# Designing a minibinder for DNA polymerase III subunit chi

How can a small protein grip a surface made largely of loops? The site considered here, on DNA polymerase III subunit chi from Betaproteobacteria, mixes aromatic rings and prolines with exposed backbone groups. A binder must cover the nonpolar patches without leaving buried polar atoms short of hydrogen-bond partners. All structures and outcomes below are computed from models of the interface, not measured.

Target sequence: MTRIEFFFNVEDKLRKVAELSGAAVGKGRKLMVLTPDRETAARLGHVLWTQAPTGFLPHCRLDHALAAETPILIDWNAGQVPHHDVLINLQQSQPAFFSRFTRLIEIVGADEEDKVHARARYKFYRDRGYELRSFDASGAAL

Starting binder, 63 residues: GPFDGLEFVREFPVAPDEVPEEFKKAKEPIEQRGSDGYDYFIWARFDPKTKLYEVRTYRRKQQ

Predicted structure:
């Protein structure tokens, strides 16, 4: 059953994603990062090339020929996702396919609009009996 | 070679349209300061047989 983790009050979401992705790749995990739009996906790609804590992190889009072999998949559209270890959600609604992953990570910004949407997702998961854990931006348990 | 004395980290193929221009144009490995106590050295080289860039990453302990 999917374990769901919320990170709250994250000021730089893409830097946080790069940090979490680097740690997961270092442990041999494969990830899907669901972004709100194409522009965010492009910005994350640049962050993974130039600003990742451990240097370049391999990534591509879902429709790429190398998708199954690439540790980090980044897309704003939900298609067939070959990875099942970690899903990172940057969208405002819950991903329809989240239960196909062992671990779902929810990133919540510091602004009020983001928190409102996050409360709705939190309630959705809680009402369905998923294990929920909450962390501050540094990763300390709340 | 230019990587003598560096620790190999990874090698991964990347499609040409996903490699930033600064990495395509670089004549030497691009250095990036890691937050983990290492400096990283990334070199992307086009392989005409595969039509992909081989992206090699090496590291060295900071100071």

In the starting model, binder residues V14, V19, P20, F23 and V55 gather around the target's helical W49. Binder V14, I42 and V55 meet target F56 in the following loop, while binder F12 lies against target P58 and P71. Binder R10, E18, Q32 and S35 supply hydrogen bonds. Each trial mutates the binder and is compared with the current lead, initially this starting design.

## Trial 1: E31A

E31A is predicted to be harmless. Neither the glutamate nor the alanine at this strand 2 position makes steady contact with the target, which probably explains why removing the charge matters so little. The current lead keeps E31.

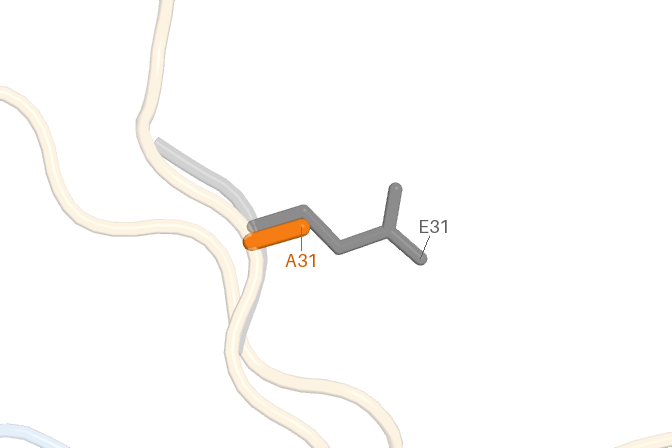
E31A, with no target residue near enough to draw; close-ups show the old side chain in gray, the new one in orange and target residues in blue. Here and below, any dashes link polar atoms that lie close in one sampled model; the text goes by what most predictions agree on, which may be fewer bonds.

## Trial 2: V14L + Q32R + Y40E

Together, V14L + Q32R + Y40E are predicted to be harmful. In the current lead, V14 on strand 1 touches target W49 and F56, Q32 on strand 2 hydrogen-bonds to the W49 backbone, and Y40 on strand 3 covers target T54 and G55. The variant has no reliable binding pose. Placing two charges near largely nonpolar surface may be costly, but no mutation can be blamed individually, and none is kept.

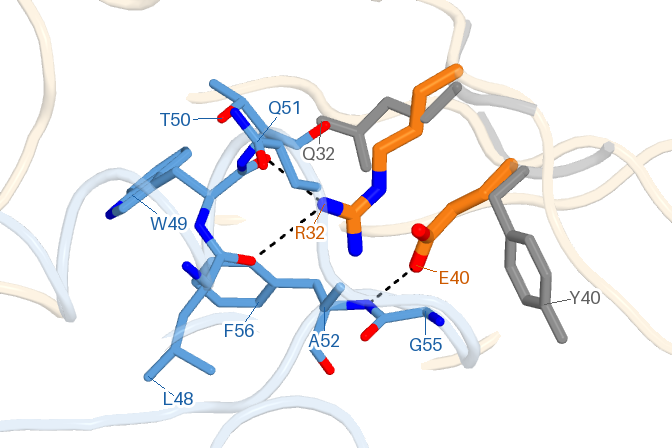
Q32R and Y40E beside target W49, T50, G55 and F56.

## Trial 3: V19L

The single mutation V19L is predicted to be harmful. The binder's loop valine rests against target W49, whereas the leucine variant cannot be placed with confidence. Both side chains are nonpolar, and the contacts do not explain the setback. Valine stays for now.

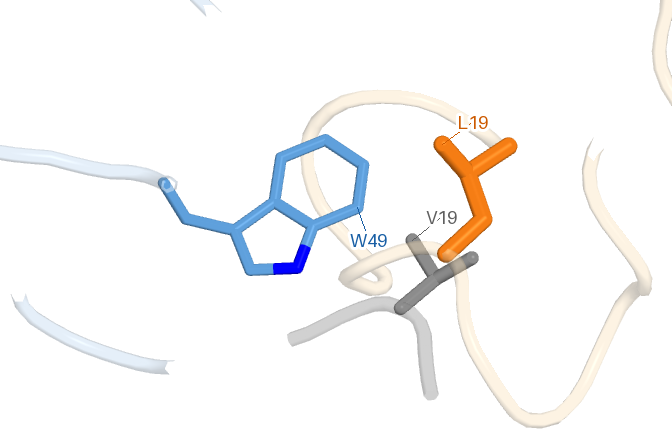
V19L next to target W49.

## Trial 4: S35Q

S35Q is predicted to be harmless. This binder loop residue forms a backbone-to-backbone hydrogen bond with target P53, which either side chain can support. Glutamine also leans against the proline, but the added contact brings no clear gain, so serine remains.

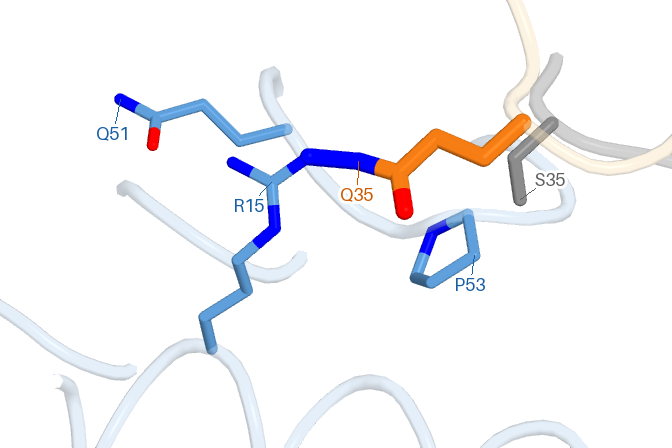
S35Q with target R15, Q51 and P53.

## Trial 5: A15G + Q32N

The pair A15G + Q32N is predicted to be helpful. The shorter amide at binder position 32 preserves both the hydrogen bond to the target's W49 backbone and the contact with T50. Loop residue A15 lay against target H64, while glycine only grazes H64 and L66. Binder P13 gains contact with target L66, and binder V14 loses W49.

A more flexible loop or a more compact amide may let the binder settle differently, though their effects cannot be separated. Both mutations enter the current lead.

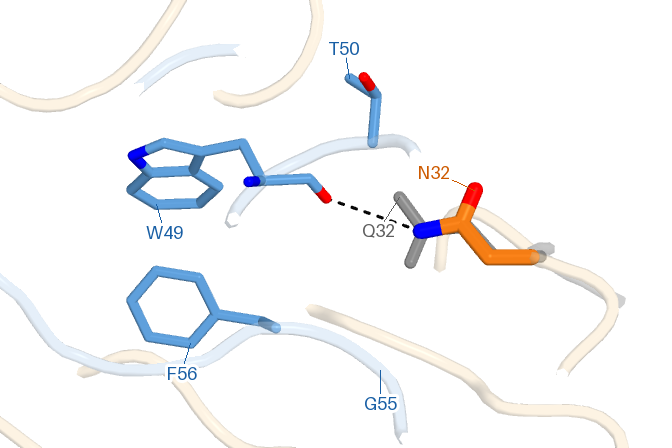
Q32N among target W49, T50, G55 and F56.

## Trial 6: V19I + P20L

V19I + P20L is predicted to be very harmful. Both original loop residues contact target W49, and the variant's position on the target becomes uncertain. The mutations add bulk and remove proline's backbone constraint, which might disturb the loop's shape around the indole ring. Both are discarded.

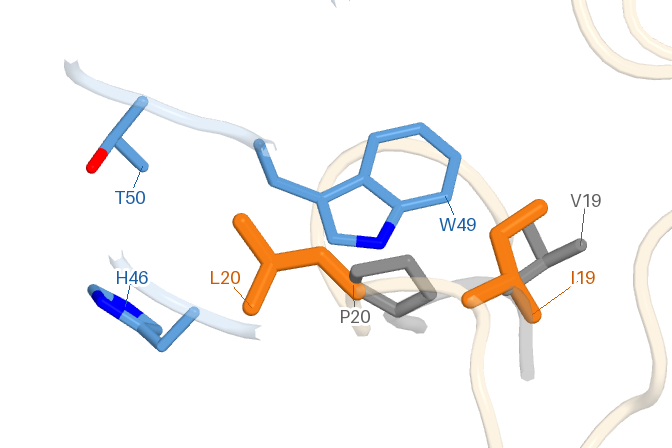
V19I and P20L near target H46, W49 and T50.

## Trial 7: F12Y + P13F

F12Y + P13F is also predicted to be very harmful. On binder strand 1, F12 lies against target P58, E69, T70 and P71, and P13 meets target L66. No convincing complex emerges for the variant. The added hydroxyl may lack a partner, or exchanging proline for a bulky aromatic may distort the strand. The current lead is unchanged.

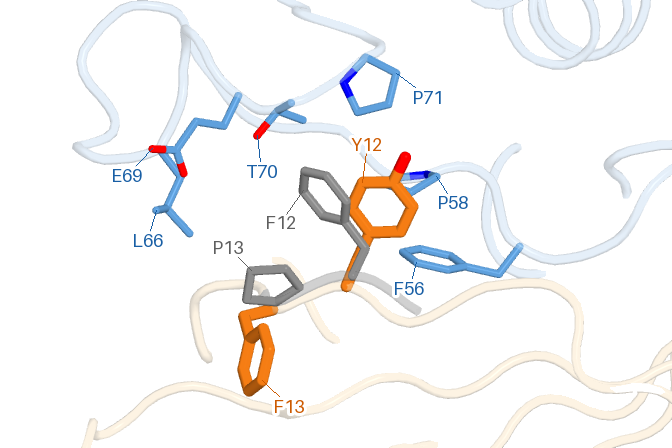
F12Y and P13F with target P58, L66, E69, T70 and P71.

## Trial 8: P20V + V55I

The combination P20V + V55I is predicted to be harmful. Binder P20 touches target W49, and binder V55, on strand 5, touches both W49 and F56. The variant finds no dependable pose despite remaining hydrophobic. Shape may therefore matter here, through either the lost proline ring or the extra carbon at position 55. Neither mutation is retained.

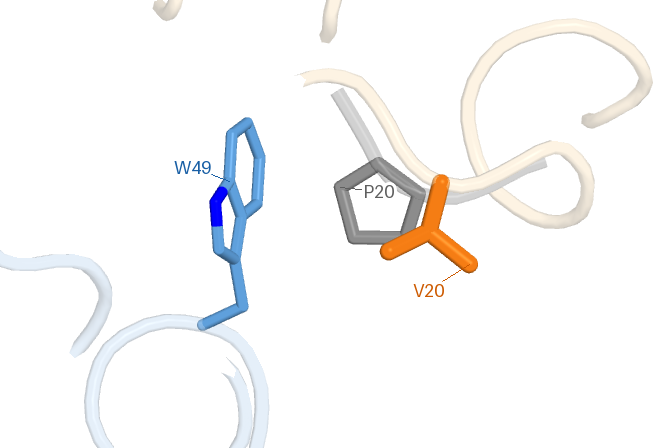
P20V beside target W49, with the variant overlaid on the earlier design's pose.

## Trial 9: R10F

R10F is predicted to be very harmful. The arginine on binder strand 1 hydrogen-bonds to the backbone of target F56 and lies along P58. With phenylalanine, the model no longer settles on a binding arrangement. A rigid, nonpolar ring may fit poorly beside these backbone groups, and the mutation is dropped.

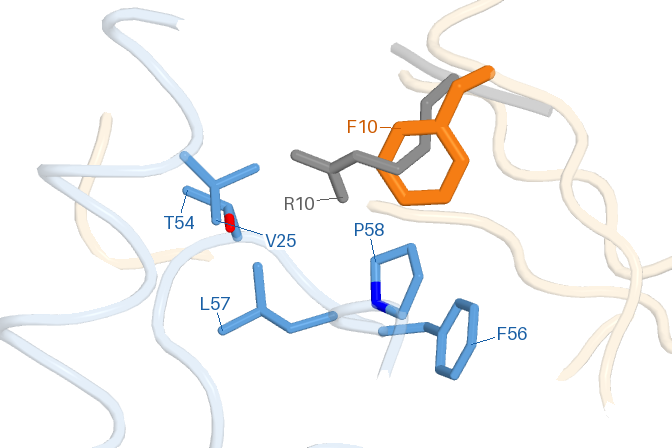
R10F near target T54, F56 and P58.

## Trial 10: D36A

Shortening a loop residue with D36A is predicted to be harmful. Binder D36 rests on target T54, while the alanine variant has no well-defined pose. Aspartates often stabilize turns, so the mutation might cost local structure as well as a contact. Aspartate stays.

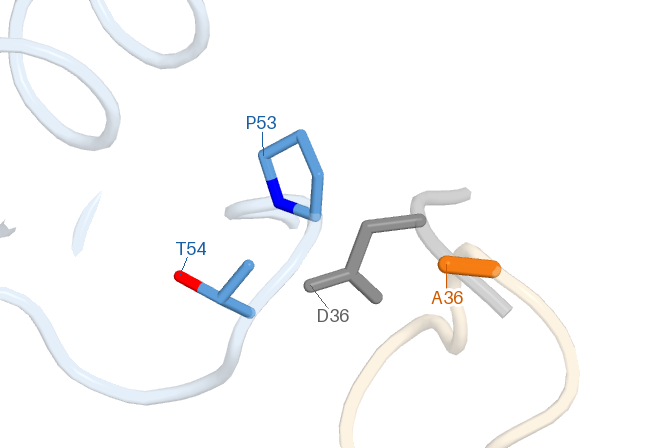
D36A beside target P53 and T54.

## Trial 11: R10H

R10H is predicted to be harmful, though less so than R10F. Histidine can form hydrogen bonds, yet the model gives no trustworthy counterpart to arginine's contacts with target F56 and P58. The two results suggest that a ring is an awkward shape at this position. The current lead keeps R10.

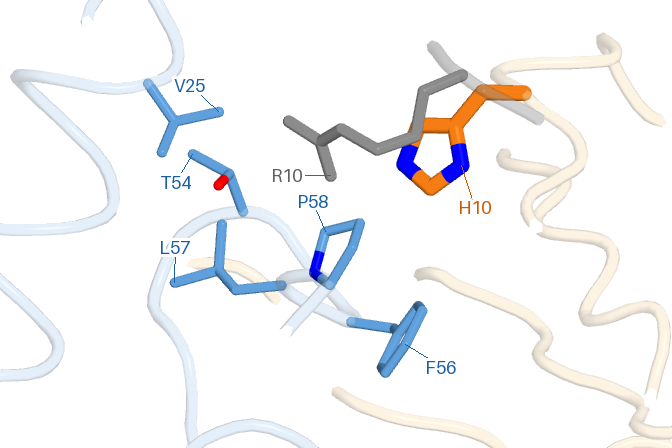
R10H near target T54, F56 and P58.

## Trial 12: E18T

E18T is predicted to be helpful. The backbone of this binder loop residue hydrogen-bonds to target W49 both before and after the mutation. The gains appear elsewhere, as binder P20 reaches target H46 and binder A44 meets W49. A small, uncharged, beta-branched side chain may help the loop seat itself. Threonine joins the current lead.

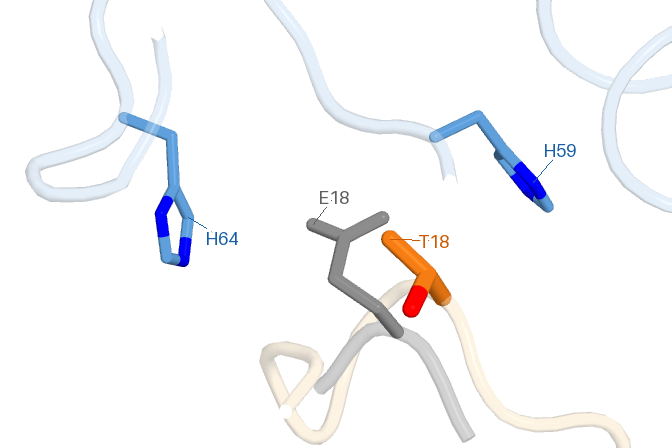
E18T with target H59 and H64.

## Trial 13: F12K + E22K

Introducing two lysines, F12K + E22K, is predicted to be very harmful. Binder F12 covers target P58, T70 and P71, while E22 on helix 1 only brushes target H46 and T50. The variant cannot be reliably positioned. Losing an aromatic face against two prolines is the likelier cause, although the charge reversal may contribute. Both mutations are set aside.

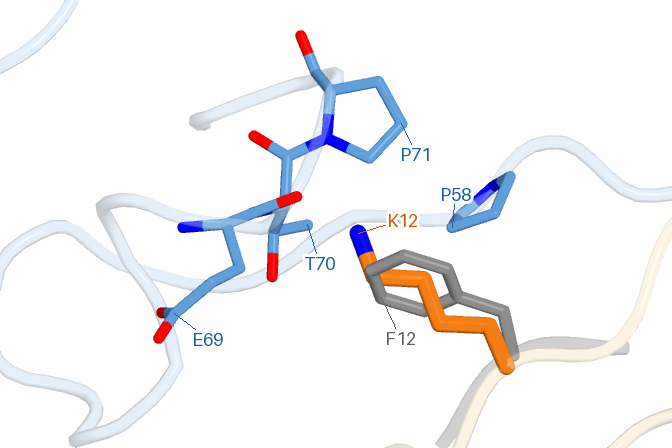
F12K with target P58, E69, T70 and P71, the variant superimposed on the earlier design's pose.

## Trial 14: V19L + A44P

V19L + A44P is predicted to be helpful. Leucine maintains the binder's contact with target W49, while loop position 44 gives up its own. Binder D17 gains a hydrogen bond to target H64, and binder R10 gains one to the target's T54 backbone but leaves P58. Binder V14 shifts from target F56 to P58, and binder F12 loses target T70.

V19L alone was predicted to be harmful in trial 3, so its effect appears to depend on context. The new proline or the mutations adopted since then may accommodate it. The pair is carried forward.

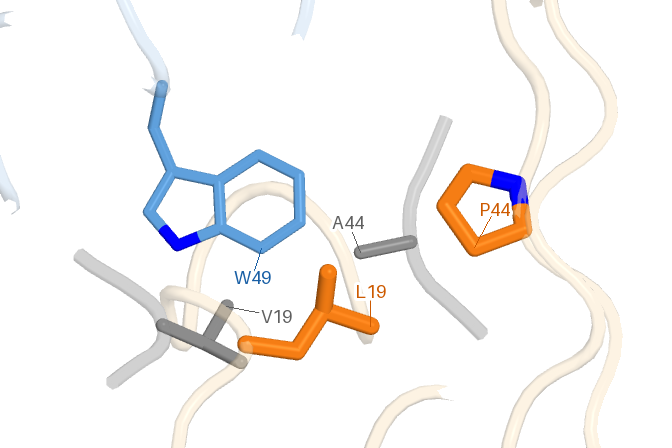
V19L and A44P around target W49.

## Trial 15: R10N + F12W + E54K

The triple mutation R10N + F12W + E54K is predicted to be helpful. Tryptophan keeps the contacts with target P58 and P71, offering them a broader aromatic face. Asparagine gives up arginine's hydrogen bonds to the target's T54 and F56 backbone, so these are dispensable in this setting. Binder position 54, on strand 5, has no steady target contact with either charge.

Elsewhere, binder F23 gains target T50, and binder N32 hydrogen-bonds to the backbone of target G55. The larger ring is a plausible contributor, but no variant isolates it. All three mutations pass into the current lead.

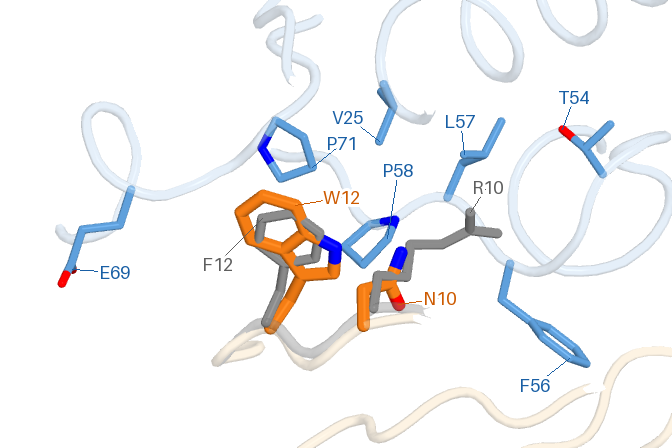
R10N and F12W with target T54, F56, P58 and P71.

## Trial 16: L19M + T57F

L19M + T57F is predicted to be very harmful. Binder L19 sits against target W49, while T57 on strand 5 makes only glancing contact with target F56. The variant yields no credible pose. Phenylalanine may crowd the interface, or flexible methionine may support the loop less well. Neither is adopted.

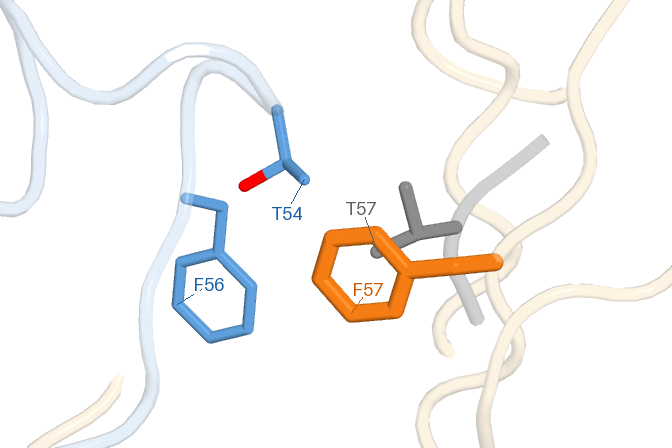
T57F near target T54 and F56.

## What this target wants

The best design comes from trial 15 and carries R10N, F12W, A15G, E18T, V19L, Q32N, A44P and E54K. It is predicted to be far better than the start, with a confidently modelled interface.

Final binder: GPFDGLEFVNEWPVGPDTLPEEFKKAKEPIENRGSDGYDYFIWPRFDPKTKLYKVRTYRRKQQ

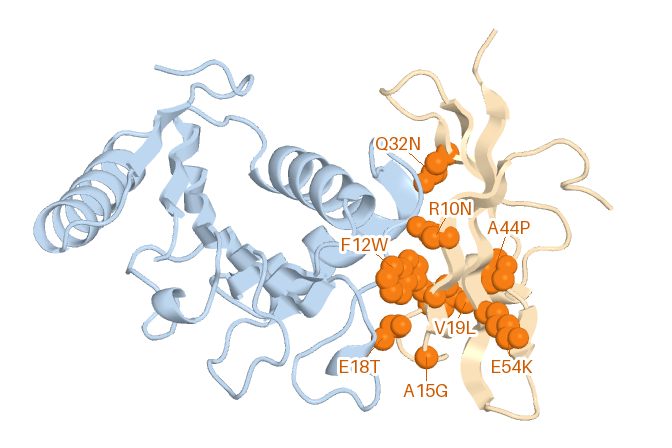
The final complex, with the target in pale blue, the binder in pale orange and side chains that differ from the start as orange spheres.

The predictions favor close nonpolar cover for three target patches. Target W49 is surrounded by binder V14, L19, P20 and F23. Target F56 is met chiefly by binder F23, I30, Y40 and I42. Target P58 and P71 suit an aromatic at binder position 12, tryptophan in the best design.

Around these patches, the models favor compact polar residues. The backbones of binder T18 and S35 bond to target W49 and P53. Binder N32 bonds to the backbone of target G55, binder D17 bonds to target H64, and binder D36 rests against target T54.

The predictions argue against phenylalanine or histidine at binder position 10 and against trimming D36 to alanine. With less certainty, because the mutations came in groups, they discourage replacing P20, putting charges at positions 12, 32 or 40, and adding large rings at 13 or 57. Position 19 takes an aliphatic side chain, but the preferred one appears to depend on the rest of the binder.